# Fitting a nanobody to a Shewanella orphan protein

A surface that sets greasy side chains beside charged ones asks two things of a binder: cover the hydrocarbon closely, and leave the charges with water or a suitable partner. This site on an orphan protein from Shewanella poses that problem, with methionine, leucine and aromatic rings lying among arginines and a glutamate. The binder is a 113-residue nanobody.

Target sequence, possibly one domain of the protein: MNEQQMQLTLLARLEPGCLGPDGLSHIAAFCALAQRSVQALAPGVCQWRLEPRLDKTLPELEFSIANRQLSREQADRYLELFDLEIDSLEERFHTKIAQLINQFLARQG

Starting nanobody: EVQLVESGGGVVQPGGSLRLSCVASRIGYRLEMVAWYRQTPGNQRDWLATIDTGGNTIYADSVKGRFTVSRDNAKNTVYLQMNSLRPEDTALYYCRDVLKDYWGQGTLVTVSS

A model of the two together, with the target as the first chain:
């Protein structure tokens, strides 16, 4: 029998300003570190990708499975299979990002 | 609106096998991510397995090793192969196009002596 775990990719874009007035010079490195930390959110079900939000016309959050772009509603339907909800998952994500931002700011001190 | 259509249900003895099929009612509609569910009276639908367009699969623990989901994209059909059937597998079986939220009406599987 052949079984393969498929994953929902969440591409989150972070505003450089969240890291203070010098945020632009730090945001790429911050995203790389934060991306590793947030993979613990729904492991095996979600794959998180983080990048700087340098173009404000781009959305803060995009969803895909196997390179097929999904709406938020479609992503939520996929998450239902695992007893997850997109709103709750996003809240956990933002809480974790806020913690990492605070740690970053404390180190810049 | 698209209806999915399940077929292949029937009566089988314990230990037997059945293969269910899932097709779309609308000519030209291509099945995407398809999941199989089952339901007994008075209970919610239980998810069993899902297959995406590329053939990647996931299974509920309750059926892993006994059920196999597959697809033939040339025929626009998704299958559920059920082996080593038990009386507890008796249920109405549904397929669903997960992302579009299209369902079938179900096909009955009865496992009894």

All structures and binding effects here are computed estimates that still await experimental testing. Numbering runs sequentially along each chain, without an antibody scheme.

At the start, the nanobody's CDR1 loop pairs Glu32 with the target's Arg68 and rests Met33 against target Met6, Ile65 and Tyr78. CDR2 also covers target Met6, while CDR3 lies along the helix bearing target Gln74, Arg77 and Glu80. Each variant is built from and compared with the parent sequence, the best design up to that point.

## Leucine 99 to asparagine

Against the target, the leucine 99 to asparagine variant is predicted to perform far worse than the parent sequence. In CDR3, Leu99 lies against target Leu70 and Gln74, with a backbone hydrogen bond to Arg77. The variant has no reliable modelled pose, but a polar amide plausibly suits this partly greasy spot poorly. Leucine stays.

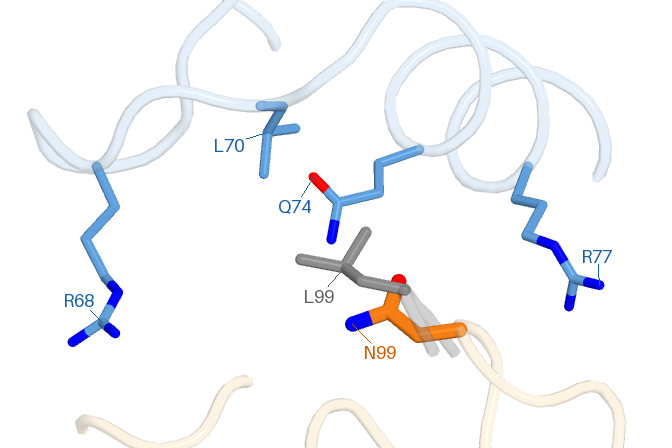
Leucine 99 to asparagine beside target Leu70, Gln74 and Arg77, with the old side chain gray, the new one orange and target residues blue. These views use one predicted model apiece and draw its polar contacts as dashes; the description keeps to bonds found in a majority of the models.

## Lysine 100 to glutamine

Changing lysine 100 to glutamine is predicted to strengthen binding. The lysine holds a positive charge near the target's Arg68, whereas neutral glutamine only grazes Arg68, Gln74 and Arg77. The gain probably comes from relieving repulsion, and Gln100 joins the parent sequence.

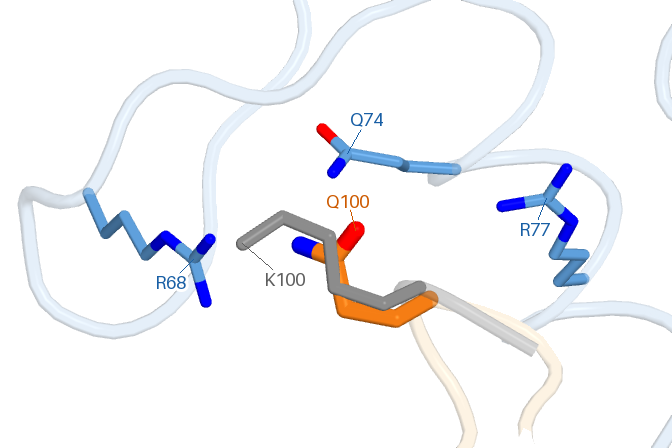
Lysine 100 to glutamine near target Arg68, Gln74 and Arg77.

## Leucine 99 to isoleucine

In silico, leucine 99 to isoleucine should lower affinity. Isoleucine keeps the contacts with target Leu70 and Gln74 and the backbone bond to Arg77, so the contacts do not explain the drop. The variant is set aside.

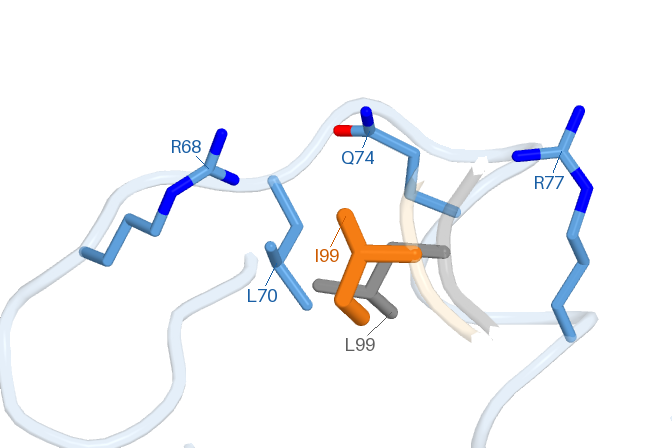
Leucine 99 to isoleucine beside target Leu70, Gln74 and Arg77.

## Asparagine 56 to aspartate

For asparagine 56 to aspartate, predicted affinity is similar to the parent's. This CDR2 asparagine skims the target's Met1, Asn2, Gln5 and Met6. Aspartate settles against Gln5 without forming a salt bridge, and asparagine is retained.

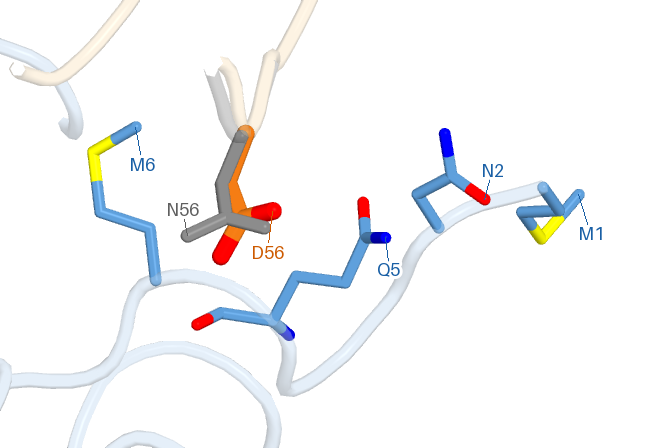
Asparagine 56 to aspartate near target Met1, Asn2, Gln5 and Met6.

## Valine 98 to leucine

The valine 98 to leucine variant is predicted to outperform its parent. Valine rests only on target Arg77, while leucine also reaches Tyr78 and Leu81 and makes a backbone hydrogen bond to Arg77. The neighbouring binder Leu99 gains contact with target Arg68 and a backbone bond to Gln74. The longer side chain seems to seat CDR3 more snugly, and it is kept.

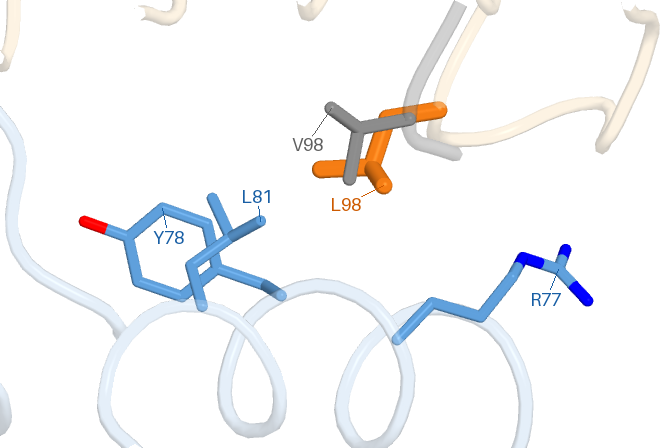
Valine 98 to leucine against target Arg77, Tyr78 and Leu81.

## Threonine 50 to phenylalanine, leucine 99 to isoleucine, aspartate 101 to asparagine

Together, threonine 50 to phenylalanine, leucine 99 to isoleucine and aspartate 101 to asparagine leave predicted binding about unchanged. In CDR2, Phe50 covers target Met6, Tyr78 and Leu81, where threonine made only glancing contact. However, Ile99 gives up target Arg68 and Leu70, and binder Leu98 loses its side-chain contact with Arg77 and Tyr78. Asn101 still leans on target Arg77. Gains and losses may cancel, and the parent stands.

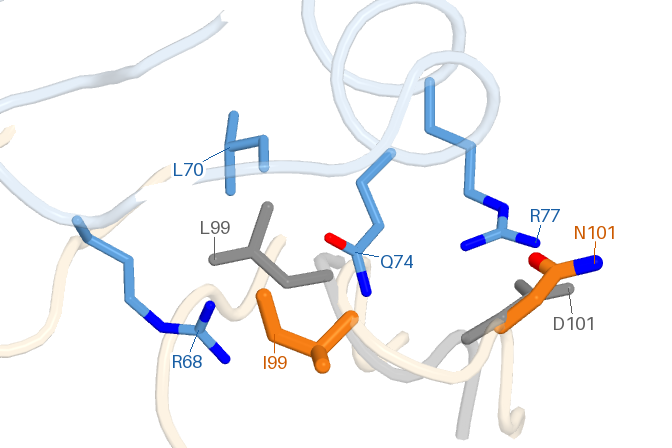
Leucine 99 to isoleucine and aspartate 101 to asparagine, with target Arg68, Leu70, Gln74 and Arg77.

## Aspartate 52 to phenylalanine, leucine 98 to alanine, aspartate 101 to isoleucine

In silico, combining aspartate 52 to phenylalanine, leucine 98 to alanine and aspartate 101 to isoleucine should sharply lower affinity. The parent residues touch target Met6, the Arg77 to Leu81 stretch and Arg77, respectively, but the variant cannot be placed with confidence. Alanine's short reach is one suspect, though the effects cannot be separated. None is kept.

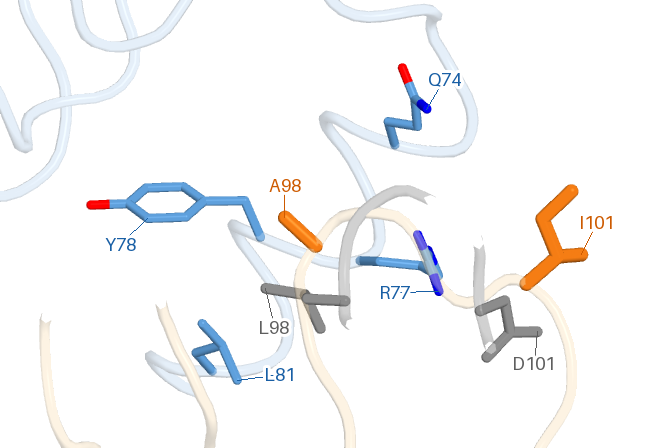
Leucine 98 to alanine and aspartate 101 to isoleucine, with target Arg77, Tyr78 and Leu81.

## Threonine 50 to phenylalanine, aspartate 52 to isoleucine, leucine 99 to isoleucine

With threonine 50 to phenylalanine, aspartate 52 to isoleucine and leucine 99 to isoleucine, predicted affinity is higher. Phe50 again spans target Met6, Tyr78 and Leu81, and Ile52 replaces a carboxylate with hydrocarbon against Met6. Ile99 keeps its backbone bonds to target Gln74 and Arg77, while binder Met33 shifts from target Met6 and Ile65 to Leu70.

Unlike the earlier Phe50 variant, this one has Ile52 and retains Asp101, so either could account for the difference. All three substitutions enter the parent sequence.

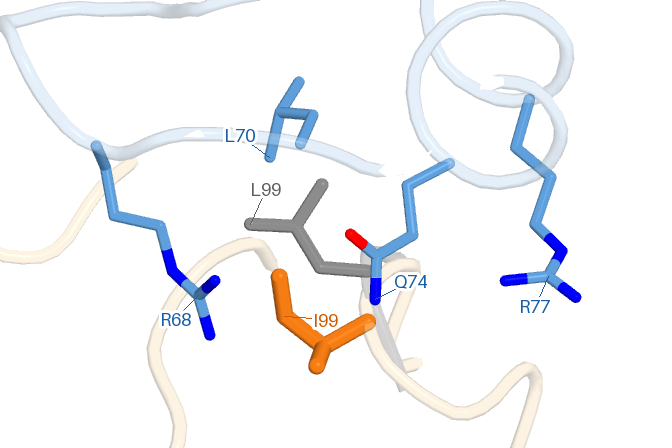
Leucine 99 to isoleucine with target Arg68, Leu70, Gln74 and Arg77.

## Glutamate 32 to arginine, isoleucine 52 to glycine

The variant pairing glutamate 32 to arginine with isoleucine 52 to glycine is expected to perform far worse than its parent. No dependable pose emerges. Arginine puts a like charge where glutamate formed a salt bridge with target Arg68, and glycine removes a side chain covering Met6. Either could be costly, and both are dropped.

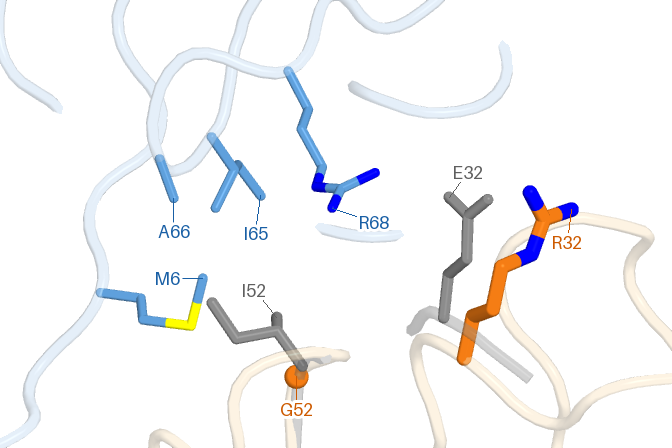
Glutamate 32 to arginine and isoleucine 52 to glycine, with target Met6, Ile65 and Arg68.

## Isoleucine 52 to serine, asparagine 56 to valine

Isoleucine 52 to serine with asparagine 56 to valine is predicted to weaken binding greatly. Both positions still touch target Met6, although binder Leu98 loses side-chain contact with target Arg77. Small, polar serine may cover the methionine poorly, but valine's share is unknown. The parent is unchanged.

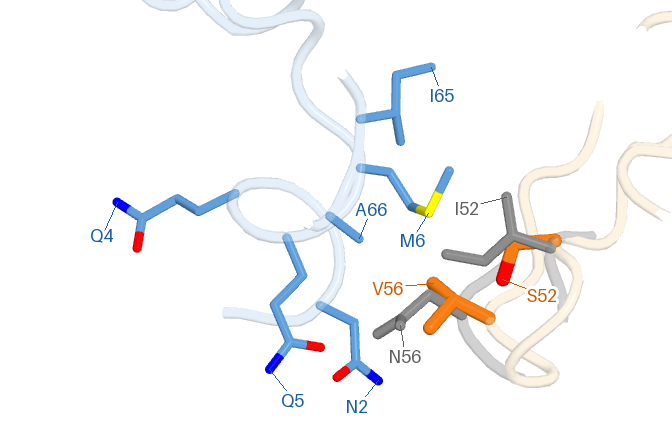
Isoleucine 52 to serine and asparagine 56 to valine, with target Gln5, Met6 and Ile65.

## Isoleucine 58 to glutamate, aspartate 101 to glutamate

In silico, isoleucine 58 to glutamate plus aspartate 101 to glutamate should reduce affinity. Glu101 gains a salt bridge with target Arg77, but Glu58 loses target Tyr78 and brings a charge against Met6 and Phe82. Desolvating that charge may outweigh the new bridge. Neither is adopted.

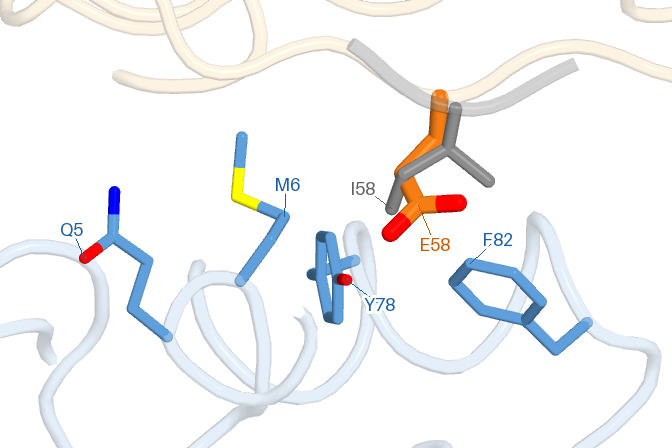
Isoleucine 58 to glutamate beside target Met6, Tyr78 and Phe82.

## Asparagine 56 to alanine

For asparagine 56 to alanine, computed affinity is about the same. Alanine still touches target Met6, and binder Met33 picks up target Tyr78. The amide appears dispensable, but with no gain it stays.

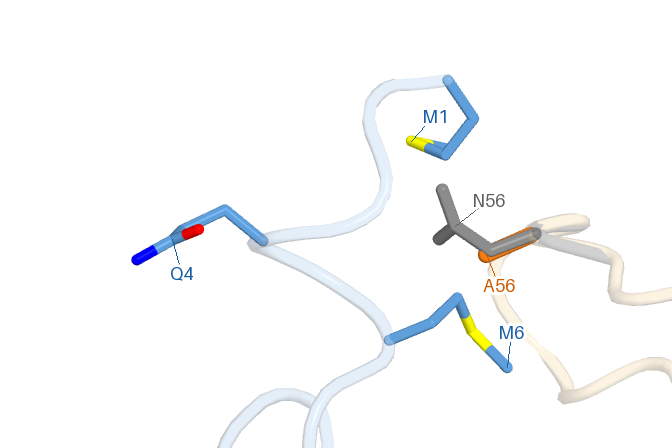
Asparagine 56 to alanine near target Met1, Gln4 and Met6.

## Aspartate 101 to tyrosine

The aspartate 101 to tyrosine variant is predicted to fare far worse than its parent. Both residues lie against target Arg77, so contacts alone say little. Extra bulk, perhaps compounded by the lost negative charge, may be responsible. Aspartate remains.

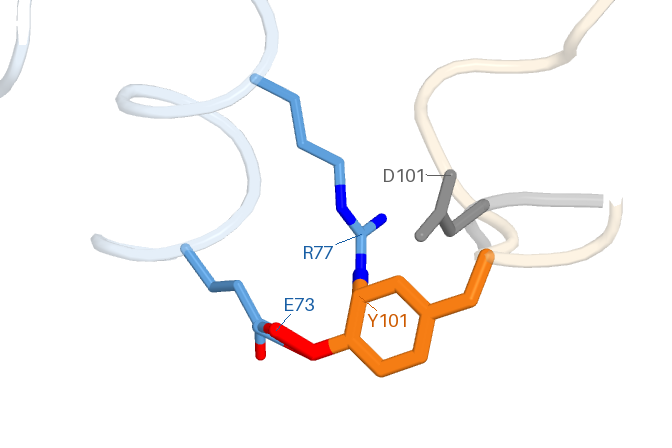
Aspartate 101 to tyrosine near target Glu73 and Arg77.

## Threonine 57 to serine, isoleucine 58 to leucine

Threonine 57 to serine with isoleucine 58 to leucine is predicted to strengthen binding. Position 57 stays peripheral, now brushing target Met1 as well as Met6. Leu58 holds target Met6 and Tyr78 but releases Phe82. These contacts offer no clear reason for the gain, and both substitutions are carried forward.

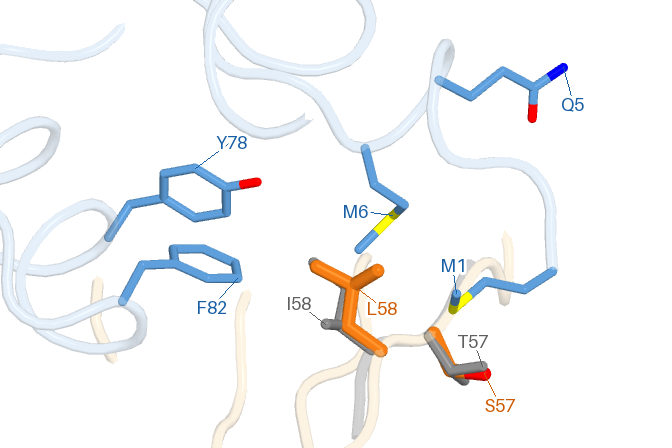
Threonine 57 to serine and isoleucine 58 to leucine, with target Met1, Met6, Tyr78 and Phe82.

## Leucine 98 to valine

In silico, reverting leucine 98 to valine should lower affinity substantially. Valine keeps target Arg77 but falls short of Tyr78. Binder Met33 also loses target Leu70, and binder Asp101 loses the salt bridge it makes with Arg77 in this parent. Leucine's reach seems to support the surrounding interface, so it stays.

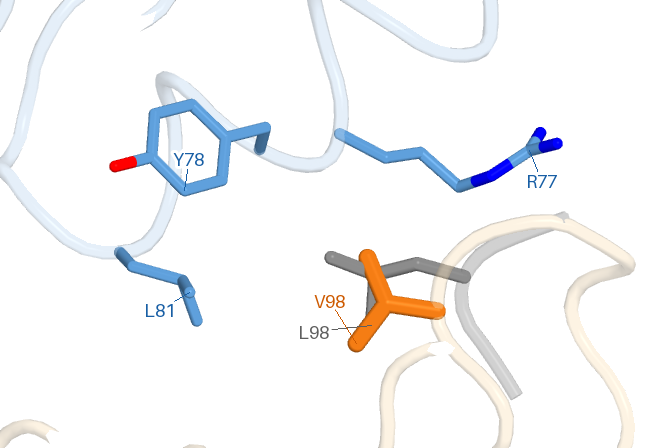
Leucine 98 to valine against target Arg77, Tyr78 and Leu81.

## Aspartate 101 to glutamate

For aspartate 101 to glutamate alone, predicted affinity is similar. Either acid forms a salt bridge with target Arg77, and aspartate is retained. This suggests that Glu58 caused the earlier paired loss, although the parent has changed since.

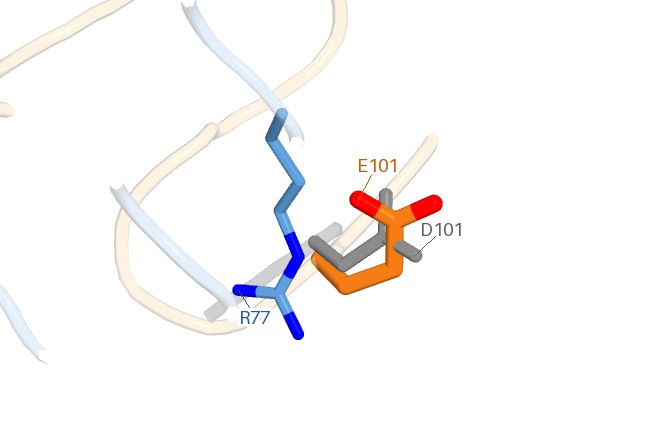
Aspartate 101 to glutamate beside target Arg77.

## Arginine 96 to glutamate, glutamine 100 to aspartate

The variant with arginine 96 to glutamate and glutamine 100 to aspartate is expected to perform much worse, and its pose is unresolved. Binder Arg96 sits near target Arg77 but forms a salt bridge with Glu80, while Gln100 only grazes Arg77. Acids might seem apt near an arginine, yet Glu96 would face the target's glutamate, a possible cause of the loss. Both are discarded.

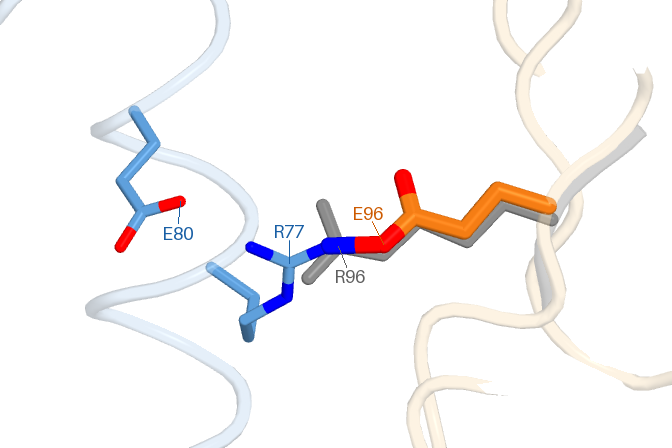
Arginine 96 to glutamate beside target Arg77 and Glu80.

## Leucine 58 to lysine

Leucine 58 to lysine is predicted to weaken binding markedly. Lysine gains a salt bridge with target Glu3 and a hydrogen bond to the Gly44 backbone, and it touches Met6 and Phe82. However, both it and binder Leu98 lose target Tyr78. The polar bonds apparently cannot replace hydrophobic cover, and leucine stays.

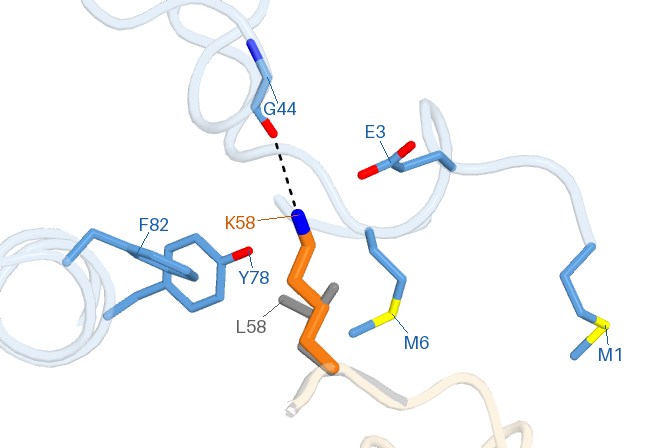
Leucine 58 to lysine among target Glu3, Met6, Gly44, Tyr78 and Phe82.

## Phenylalanine 50 to tyrosine, serine 57 to glutamine, aspartate 101 to glutamate

In silico, phenylalanine 50 to tyrosine, serine 57 to glutamine and aspartate 101 to glutamate together should lower affinity steeply. The modelled placement is too uncertain to read. Glu101 alone preserves the bridge to target Arg77, so suspicion falls on a new hydroxyl among target Met6, Tyr78 and Leu81, or on the larger Gln57 near Met1 and Met6. The parent is kept.

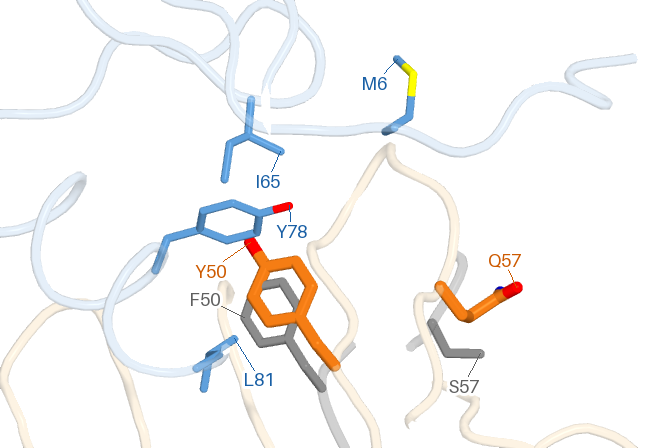
Phenylalanine 50 to tyrosine and serine 57 to glutamine, with target Met6, Tyr78 and Leu81.

## What this target wants from a binder

The best design carries Phe50, Ile52, Ser57, Leu58, Leu98, Ile99 and Gln100. It is predicted to bind far better than the starting nanobody, with a confidently modelled interface.

Final sequence: EVQLVESGGGVVQPGGSLRLSCVASRIGYRLEMVAWYRQTPGNQRDWLAFIITGGNSLYADSVKGRFTVSRDNAKNTVYLQMNSLRPEDTALYYCRDLIQDYWGQGTLVTVSS

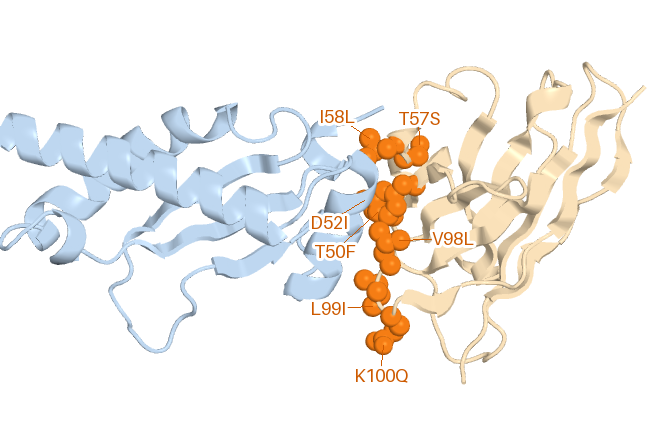
The final complex, with the target pale blue, the binder pale orange and side chains that differ from the start as orange spheres.

The predictions favor hydrophobic cover over the target's Met6, Tyr78 and Leu81, supplied by binder Trp47, Phe50, Ile52, Leu58 and Leu98. The clearest case is position 98, where leucine reaches target Tyr78 and valine does not. Phe50 and Ile52 are supported only in combination. Binder position 99 suits a branched hydrophobic residue, with its backbone bonded to target Gln74 and Arg77, though isoleucine alone shows no advantage over leucine.

Around that core, the favored designs match charges: binder Glu32 with target Arg68, binder Arg96 with target Glu80, and either acid at binder position 101 with target Arg77. Neutral glutamine is preferred to lysine at binder position 100, while position 56 tolerates alanine or aspartate.

The predictions argue against charge at binder position 58, asparagine at 99, a shorter side chain at 98 and tyrosine at 101. Combinations that shrink position 52 or reverse the charge at 32 or 96 also fare poorly. On this surface, a new salt bridge is not expected to repay lost hydrophobic cover.